A binder for this site on the putative phosphinothricin N-acetyltransferase of Photobacterium angustum has to cover a chemically mixed surface. Small and bulky nonpolar side chains lie among polar and charged ones, spread over a helix, neighbouring strands and loops.

Target sequence: MDIRTVNKDDAGAIAKIYNYYVNETIITFEETELTEDQMRERISKIQDTSYPWLVLEKDGDIIGFAYASPWHTKSAYRYTAESTIYISNQNIGGGYGRALYQALLTQLKAIGIKNVMALIALPNDASVLLNEALGFNLVGEYNNVGFKFDRFISVGCWQLEFKSDT

Starting minibinder, 63 residues: MPTEEQREKARELLKEMGKELDEIDERLEEIQKKYGRFSPEAKEEAAELAKEEFKIYVKYFLQ

In silico complex, binder last:
Amino acid sequence: MDIRTVNKDDAGAIAKIYNYYVNETIITFEETELTEDQMRERISKIQDTSYPWLVLEKDGDIIGFAYASPWHTKSAYRYTAESTIYISNQNIGGGYGRALYQALLTQLKAIGIKNVMALIALPNDASVLLNEALGFNLVGEYNNVGFKFDRFISVGCWQLEFKSDT
Amino acid sequence: MPTEEQREKARELLKEMGKELDEIDERLEEIQKKYGRFSPEAKEEAAELAKEEFKIYVKYFLQ
């Protein structure tokens, strides 16, 4: 089992993991499956920003991915990233999410990011516990801003501030 | 119920993992100093450091 930087050829496996969550969960507000080509385009856009996109491999299969994106496009936000983590639904609860997420955070800190934002559709106790175990703190909630499966869904905002050396 | 011997072995493993993670933190600081802490040029070295950290988690927790 190992992690590596994404290749565009990973788009099919990544889309398969992601599309389970599109169809079956509130974890993403995407409502229509992504094609392999649409996922390849998303990978390309993140690679163009120089933010990391990692994949987790086990026994030759991609079982998870994690990436960062700009928090906002205005240049004043350049030290703040948004994190995104997905583990294949068949591998949930194995500790893979924490290990992959920590690797993403280490990479972000090393390249000079100061803050990481995680947006979590609620309820999602597993994601909340994972982010809080990694040092994120709840900083706000957007009440009923999403609509999926014929119901309104709130989004919580968690923040991790990397401490400067002293 | 774990025995006291099992608990002591678990504490020793976590202590060893902590030493390995301390080395990751030291190298992270070196990357930040070398490239001016907020330098995007650190990307390649940061990717290798993150991969090494992941191997530590695999060694102690994942298989």

The binder meets the site with two helices and the loop between them. All structures and binding outcomes here are computed by a predictive model, and none is measured. Each design makes one or more replacements in the current lead, the best binder so far.

The first design, p.Leu14Glu in helix 1, is predicted to bind better and becomes the current lead. Neither leucine nor glutamate holds a steady contact with the target here. Binder Ala50 gains packing against target Gln107, so the benefit may be indirect, but the contacts do not show how it arises.

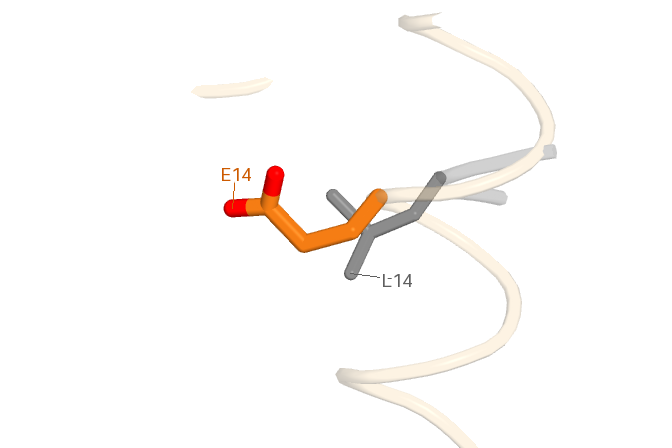
The p.Leu14Glu site, with the old side chain gray and the new one orange; target residues, blue in close-ups, are too distant to appear here. Dashes in these pictures mark polar contacts in a single prediction; the text follows the consensus of the predictions, so the two can differ.

With p.Lys43Gln in helix 2, predicted binding is improved, and the replacement is kept. Lysine only grazes target Ser50 and Ile111, whereas glutamine packs against Ile111, perhaps fitting more snugly beside that nonpolar side chain. Binder Ile31 and Val58 also gain packing with target Ala110 and Met1, respectively.

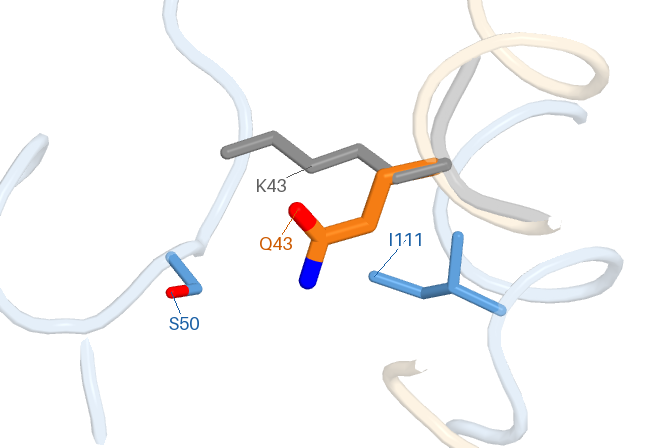
The p.Lys43Gln replacement beside target Ser50 and Ile111.

The helix 2 pair p.Gln43Ser/p.Glu53Ala is predicted to be harmful and is dropped. Serine scarcely reaches target Ile111, while alanine still touches target Thr106 but gives up the hydrogen bond to it and the packing with target Gln102. Binder Phe38 also loses its backbone hydrogen bond to target Ile111. Either shortened side chain could be responsible.

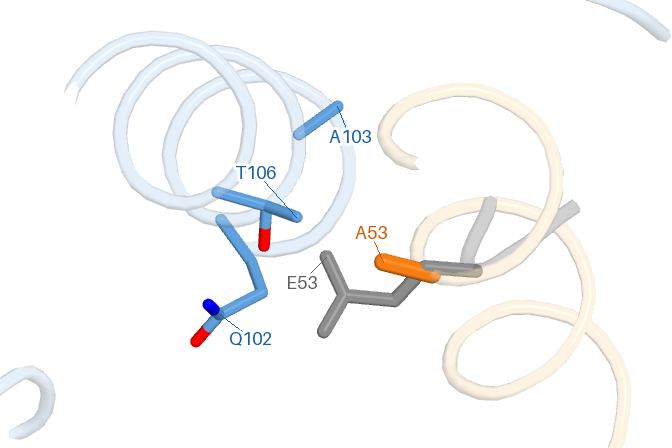
The p.Glu53Ala replacement with target Gln102, Ala103 and Thr106.

Predicted binding is reduced by p.Ala47Glu in helix 2, so alanine stays. It only brushes target Gln107, and glutamate reaches out to form a hydrogen bond with target Thr5. However, binder Lys51 and Val58 lose their packing with target Ile3 and Met1, which may cost more than the new bond returns.

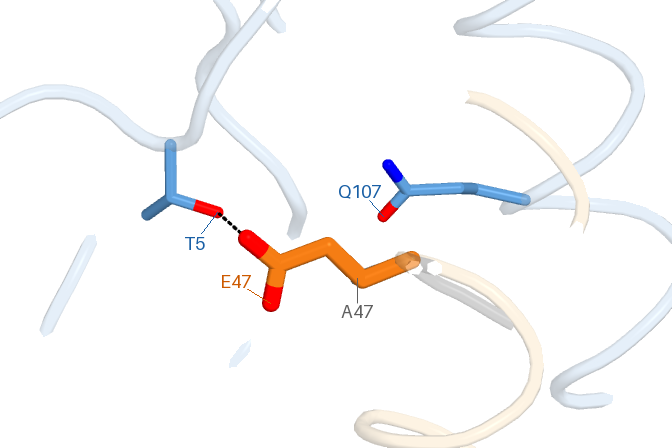
Target Thr5 and Gln107 around p.Ala47Glu.

The design carrying p.Tyr57Glu, further along helix 2, is predicted to bind far worse and is set aside. Tyrosine lies against target Ala99 and Gln102, offering a broad face that a small charged group probably cannot replace. The variant has no reliable placement on the target, so its contacts are unknown.

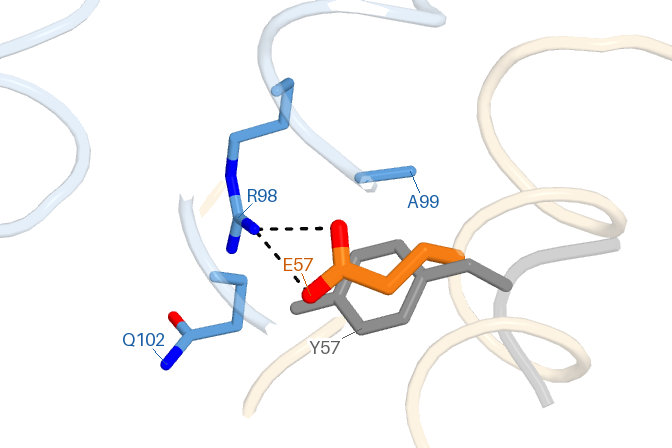
The p.Tyr57Glu replacement with target Arg98, Ala99 and Gln102.

In helix 1, p.Glu29Pro is predicted to be harmful, and the current lead stands. Glutamate sits near the like charge of target Asp165; proline removes that pairing and packs against the aspartate. Proline also tends to distort helices, which may outweigh the relief, and binder Lys51 loses contact with target Ile3.

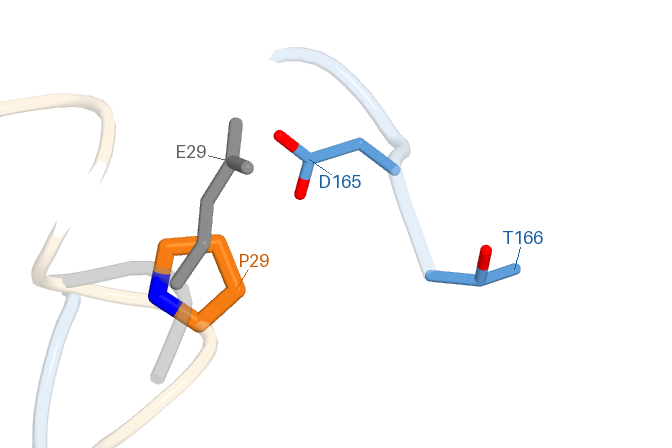
The p.Glu29Pro replacement near target Asp165 and Thr166.

Combining p.Glu53Arg/p.Tyr57Phe in helix 2 greatly reduces predicted binding, and neither is kept. One reverses the charge of the residue bonded to target Thr106, and the other strips the hydroxyl from the ring lying on target Ala99 and Gln102. The modelled complex is too uncertain to give new contacts, and the two effects cannot be separated.

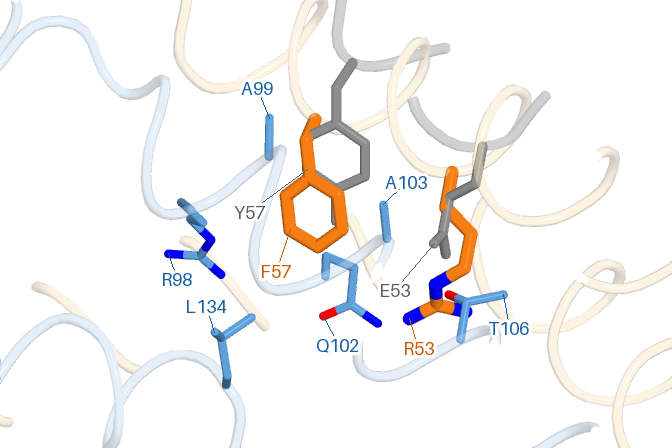
The p.Glu53Arg/p.Tyr57Phe pair among target residues including Arg98, Ala99, Gln102 and Thr106.

The helix 2 replacement p.Lys51Glu is predicted to be very harmful, so lysine remains. It rests against target Ile3, whereas the glutamate variant finds no dependable position. Target Asp2 is nearby, making repulsion between negative charges a plausible cause.

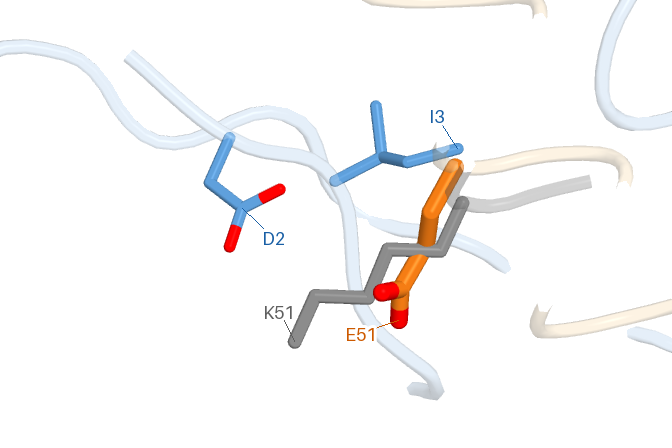
Target Asp2 and Ile3 beside p.Lys51Glu.

With p.Leu49Ile in helix 2, the design is predicted to bind worse and is discarded. Leucine packs against target Thr106, which isoleucine hardly reaches. Binder Leu28, Gln32 and Leu62 also lose packing, suggesting that branching closer to the backbone disturbs how the whole binder sits.

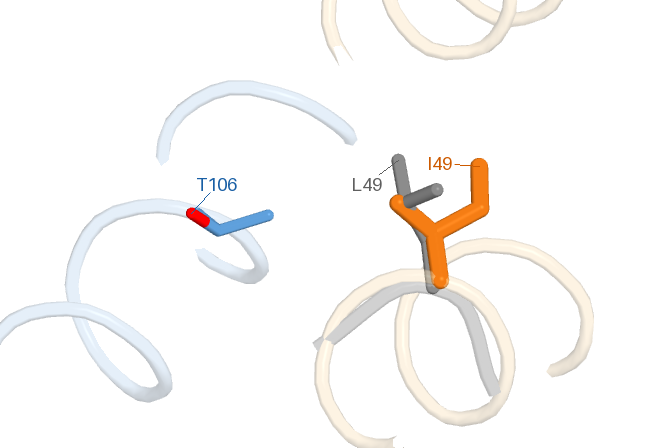
The p.Leu49Ile replacement next to target Thr106.

Predicted binding is essentially unchanged by p.Lys55Gly in helix 2, and the current lead is retained. Lysine only skims target Asp2, and glycine has no lasting contact, so this side chain appears to add little to the interface.

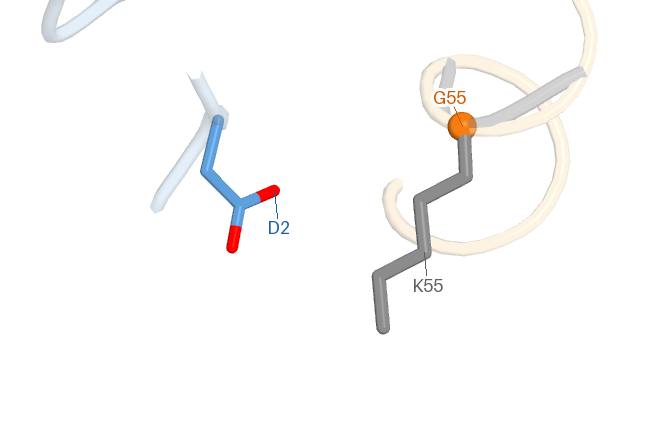
The p.Lys55Gly replacement near target Asp2.

In the connecting loop, p.Phe38Ala sharply reduces predicted binding and is rejected. Phenylalanine nestles against target Tyr51, Ile111 and Ile113, and its backbone forms a hydrogen bond with that of Ile111. The alanine variant cannot be placed with confidence, consistent with the ring acting as a hydrophobic anchor.

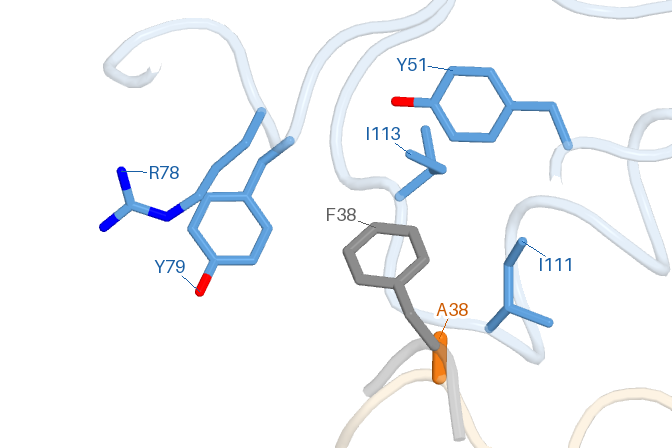
The p.Phe38Ala replacement with target Tyr51, Arg78, Tyr79, Ile111 and Ile113.

A design with p.Phe54Leu in helix 2 is predicted to bind much worse, so phenylalanine stays. Its ring contacts target Met1, Asp2, Ile3, Leu56 and Ala99, while the variant has no well-defined binding arrangement. Leucine is also hydrophobic, so the size and flatness of the ring probably matter.

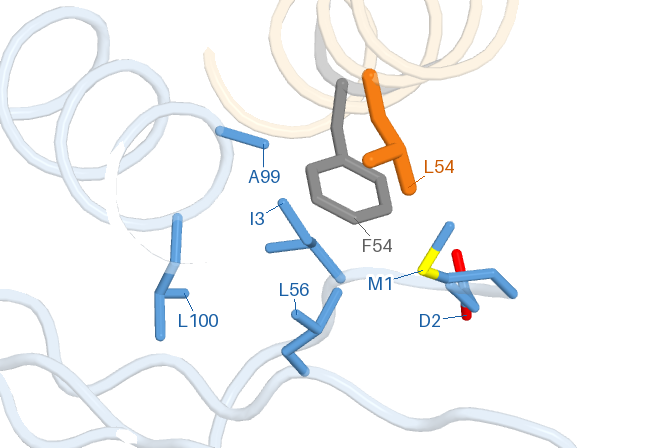
Target Met1, Asp2, Ile3, Leu56, Ala99 and Leu100 around p.Phe54Leu.

The helix 1 replacement p.Glu29Gln is predicted to be harmless, but brings no gain and is not adopted. Glutamine removes the like charge near target Asp165 and touches it only lightly. That repulsion thus seems minor, supporting the idea that proline's cost here comes from its effect on the backbone.

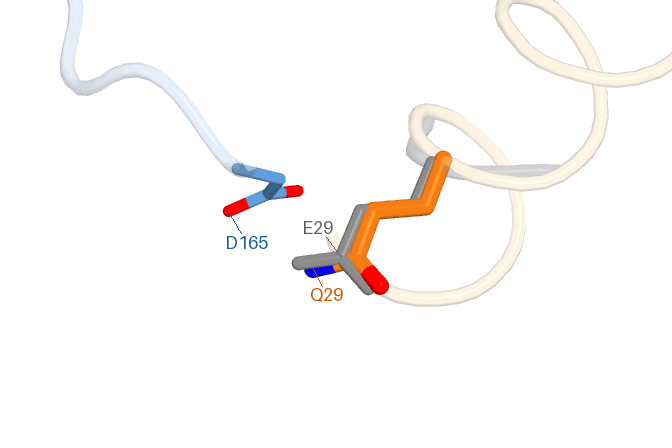
The p.Glu29Gln replacement beside target Asp165.

For p.Phe54Tyr in helix 2, predicted binding is greatly reduced, and the current lead stands. The added hydroxyl may be crowded, or lack a partner, in the largely nonpolar patch around target Ile3, Leu56 and Ala99. No trustworthy complex is available to confirm this, but both replacements here point to a close fit for phenylalanine.

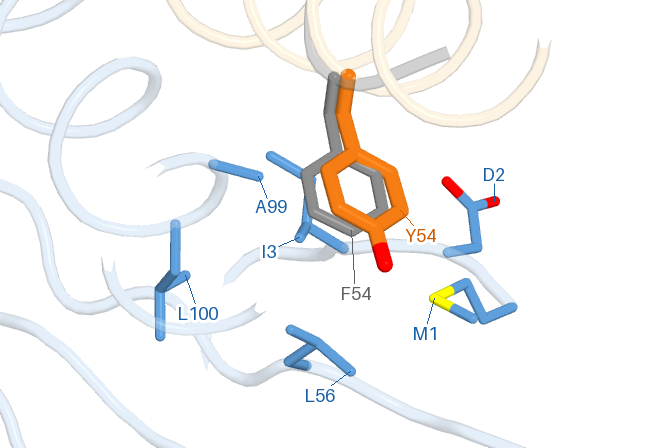
The p.Phe54Tyr variant laid onto the earlier design's pose, with target Met1, Asp2, Ile3, Leu56, Ala99 and Leu100.

The loop replacement p.Phe38Tyr is predicted to be very harmful and is dropped. The original ring lies against target Tyr51, Ile111 and Ile113, and the variant's position is unresolved. Taken with the alanine result, this suggests a site that needs the ring but does not accommodate an extra polar group.

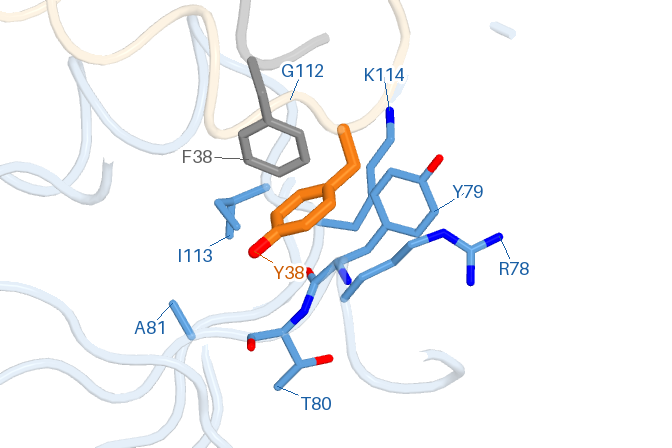
The p.Phe38Tyr variant laid onto the earlier design's pose, with target residues including Arg78, Tyr79, Gly112 and Ile113.

On its own, p.Glu53Ala in helix 2 is predicted to bind worse, so glutamate is retained. Alanine keeps some packing with target Thr106 but loses the hydrogen bond and the contact with target Gln102. Binder Leu49 also leaves target Thr106, and the backbone bond from binder Phe38 to target Ile111 disappears. This replacement could therefore account for the loss seen when it is paired with p.Gln43Ser.

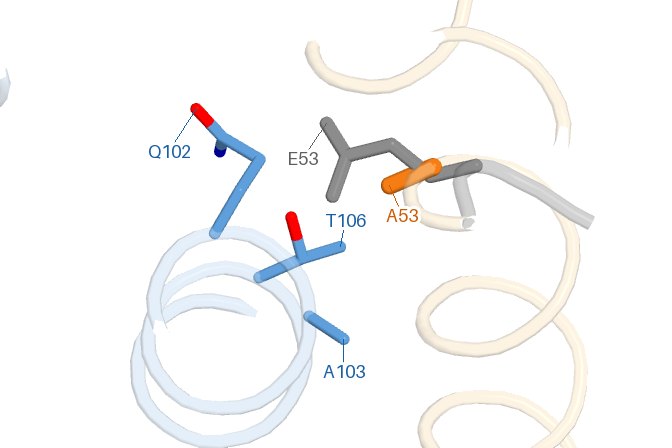
Target Gln102, Ala103 and Thr106 around p.Glu53Ala.

In helix 1, p.Leu28Ala is predicted to be helpful, and this design becomes the current lead. Alanine keeps leucine's packing with target Lys109 and Ala110, though not Thr106. Binder Asp25 and Glu29 now form salt bridges to target Lys109, perhaps because the smaller side chain makes room. These apparently outweigh losing the hydrogen bond from binder Gln32 to that lysine's backbone and the packing of binder Lys51 against target Ile3.

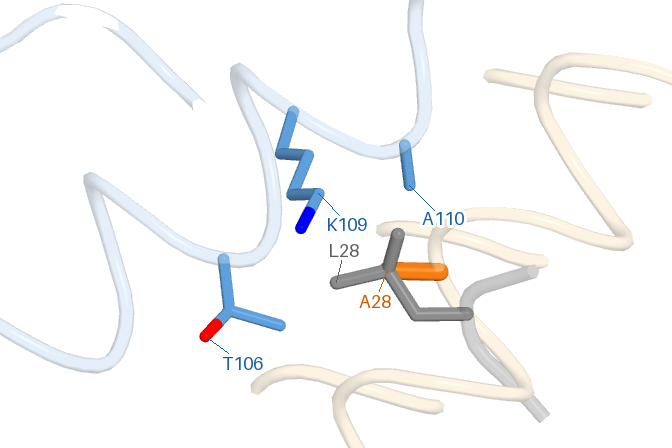
The p.Leu28Ala replacement with target Thr106, Lys109 and Ala110.

The pair p.Glu53Lys/p.Leu62Val, in helix 2 and the tail beyond it, strongly reduces predicted binding and is discarded. Lysine preserves glutamate's contacts, including the hydrogen bond to target Thr106. Valine still meets target Gly95 and Tyr96 but no longer Met1, and binder Asp25 loses its salt bridge to target Lys109. Those losses or the charge reversal may contribute, but other contacts are gained, and the size of the drop is not well explained.

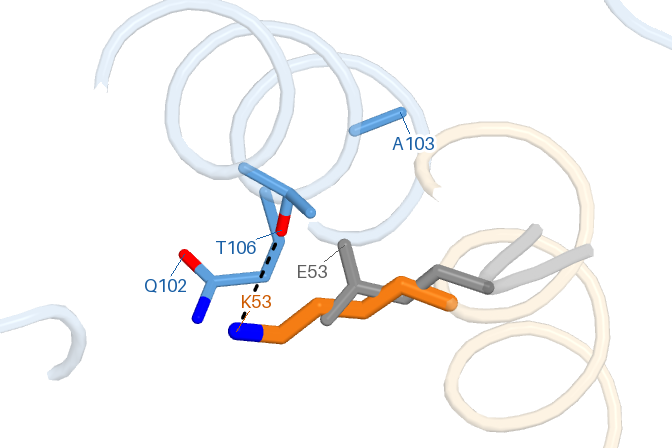
The p.Glu53Lys replacement with target Gln102, Ala103 and Thr106.

With p.Gln32Val/p.Gln43Arg, one in each helix, predicted binding is improved, and both are kept. Valine still packs against target Gly112, although the backbone hydrogen bond to target Ala110 is lost. Arginine lies against target Ser50 and Ile111, which glutamine by now only grazes. In the loop, binder Arg37 moves its hydrogen bond from the backbone of target Arg78 to that of Gly112, and binder Phe38 exchanges target Tyr51 for Tyr79. A better seated loop may explain the gain, but neither replacement can be credited alone.

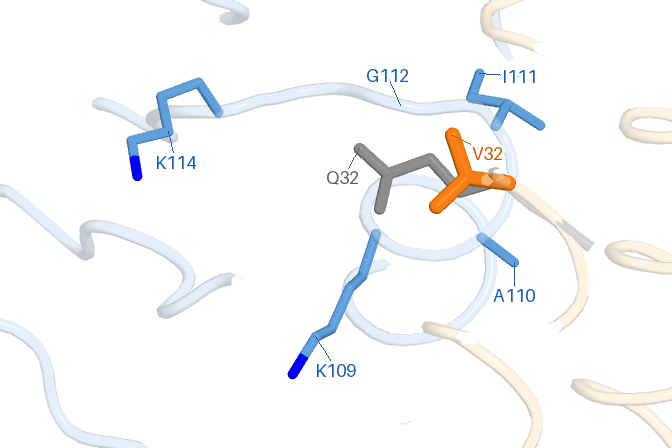
The p.Gln32Val replacement with target Lys109, Ala110, Ile111, Gly112 and Lys114.

This last design is the best overall. It carries p.Leu14Glu/p.Leu28Ala/p.Gln32Val/p.Lys43Arg, has a confidently modelled interface, and is predicted to bind far better than the start.

Final sequence: MPTEEQREKARELEKEMGKELDEIDERAEEIVKKYGRFSPEAREEAAELAKEEFKIYVKYFLQ

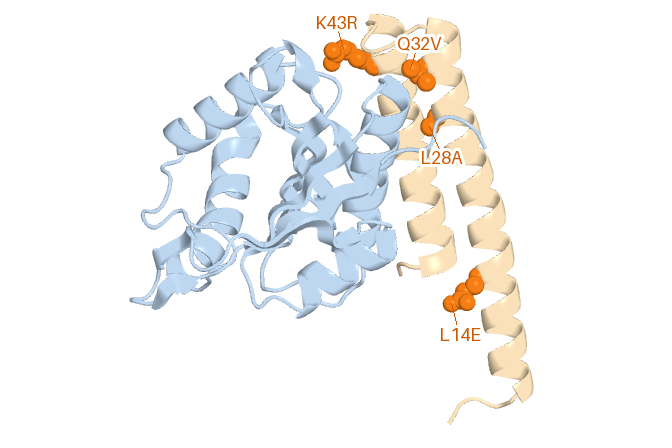
The final complex, with the target pale blue, the binder pale orange and side chains that differ from the start as orange spheres.

The predictions favor a binder anchored by phenylalanine at position 38, against target Tyr79, Ile111 and Ile113, and at position 54, against the patch around target Ile3, Leu56 and Ala99. Along the target helix, they favor binder Leu49 and Glu53 at target Thr106, and binder Tyr57 over target Ala99 and Gln102. A small residue at binder position 28, flanked by acidic residues at 25 and 29, suits target Lys109. Binder Val32 and Arg43 are favored as a pair, and Glu14 is favored despite lying outside the interface.

The changes to avoid in the binder, by these predictions, are shrinking either phenylalanine or adding a hydroxyl to it, placing glutamate at 47, 51 or 57, and introducing proline at 29, isoleucine at 49 or alanine at 53. Positive charge at 53 is also suspect, although it appears only alongside other replacements.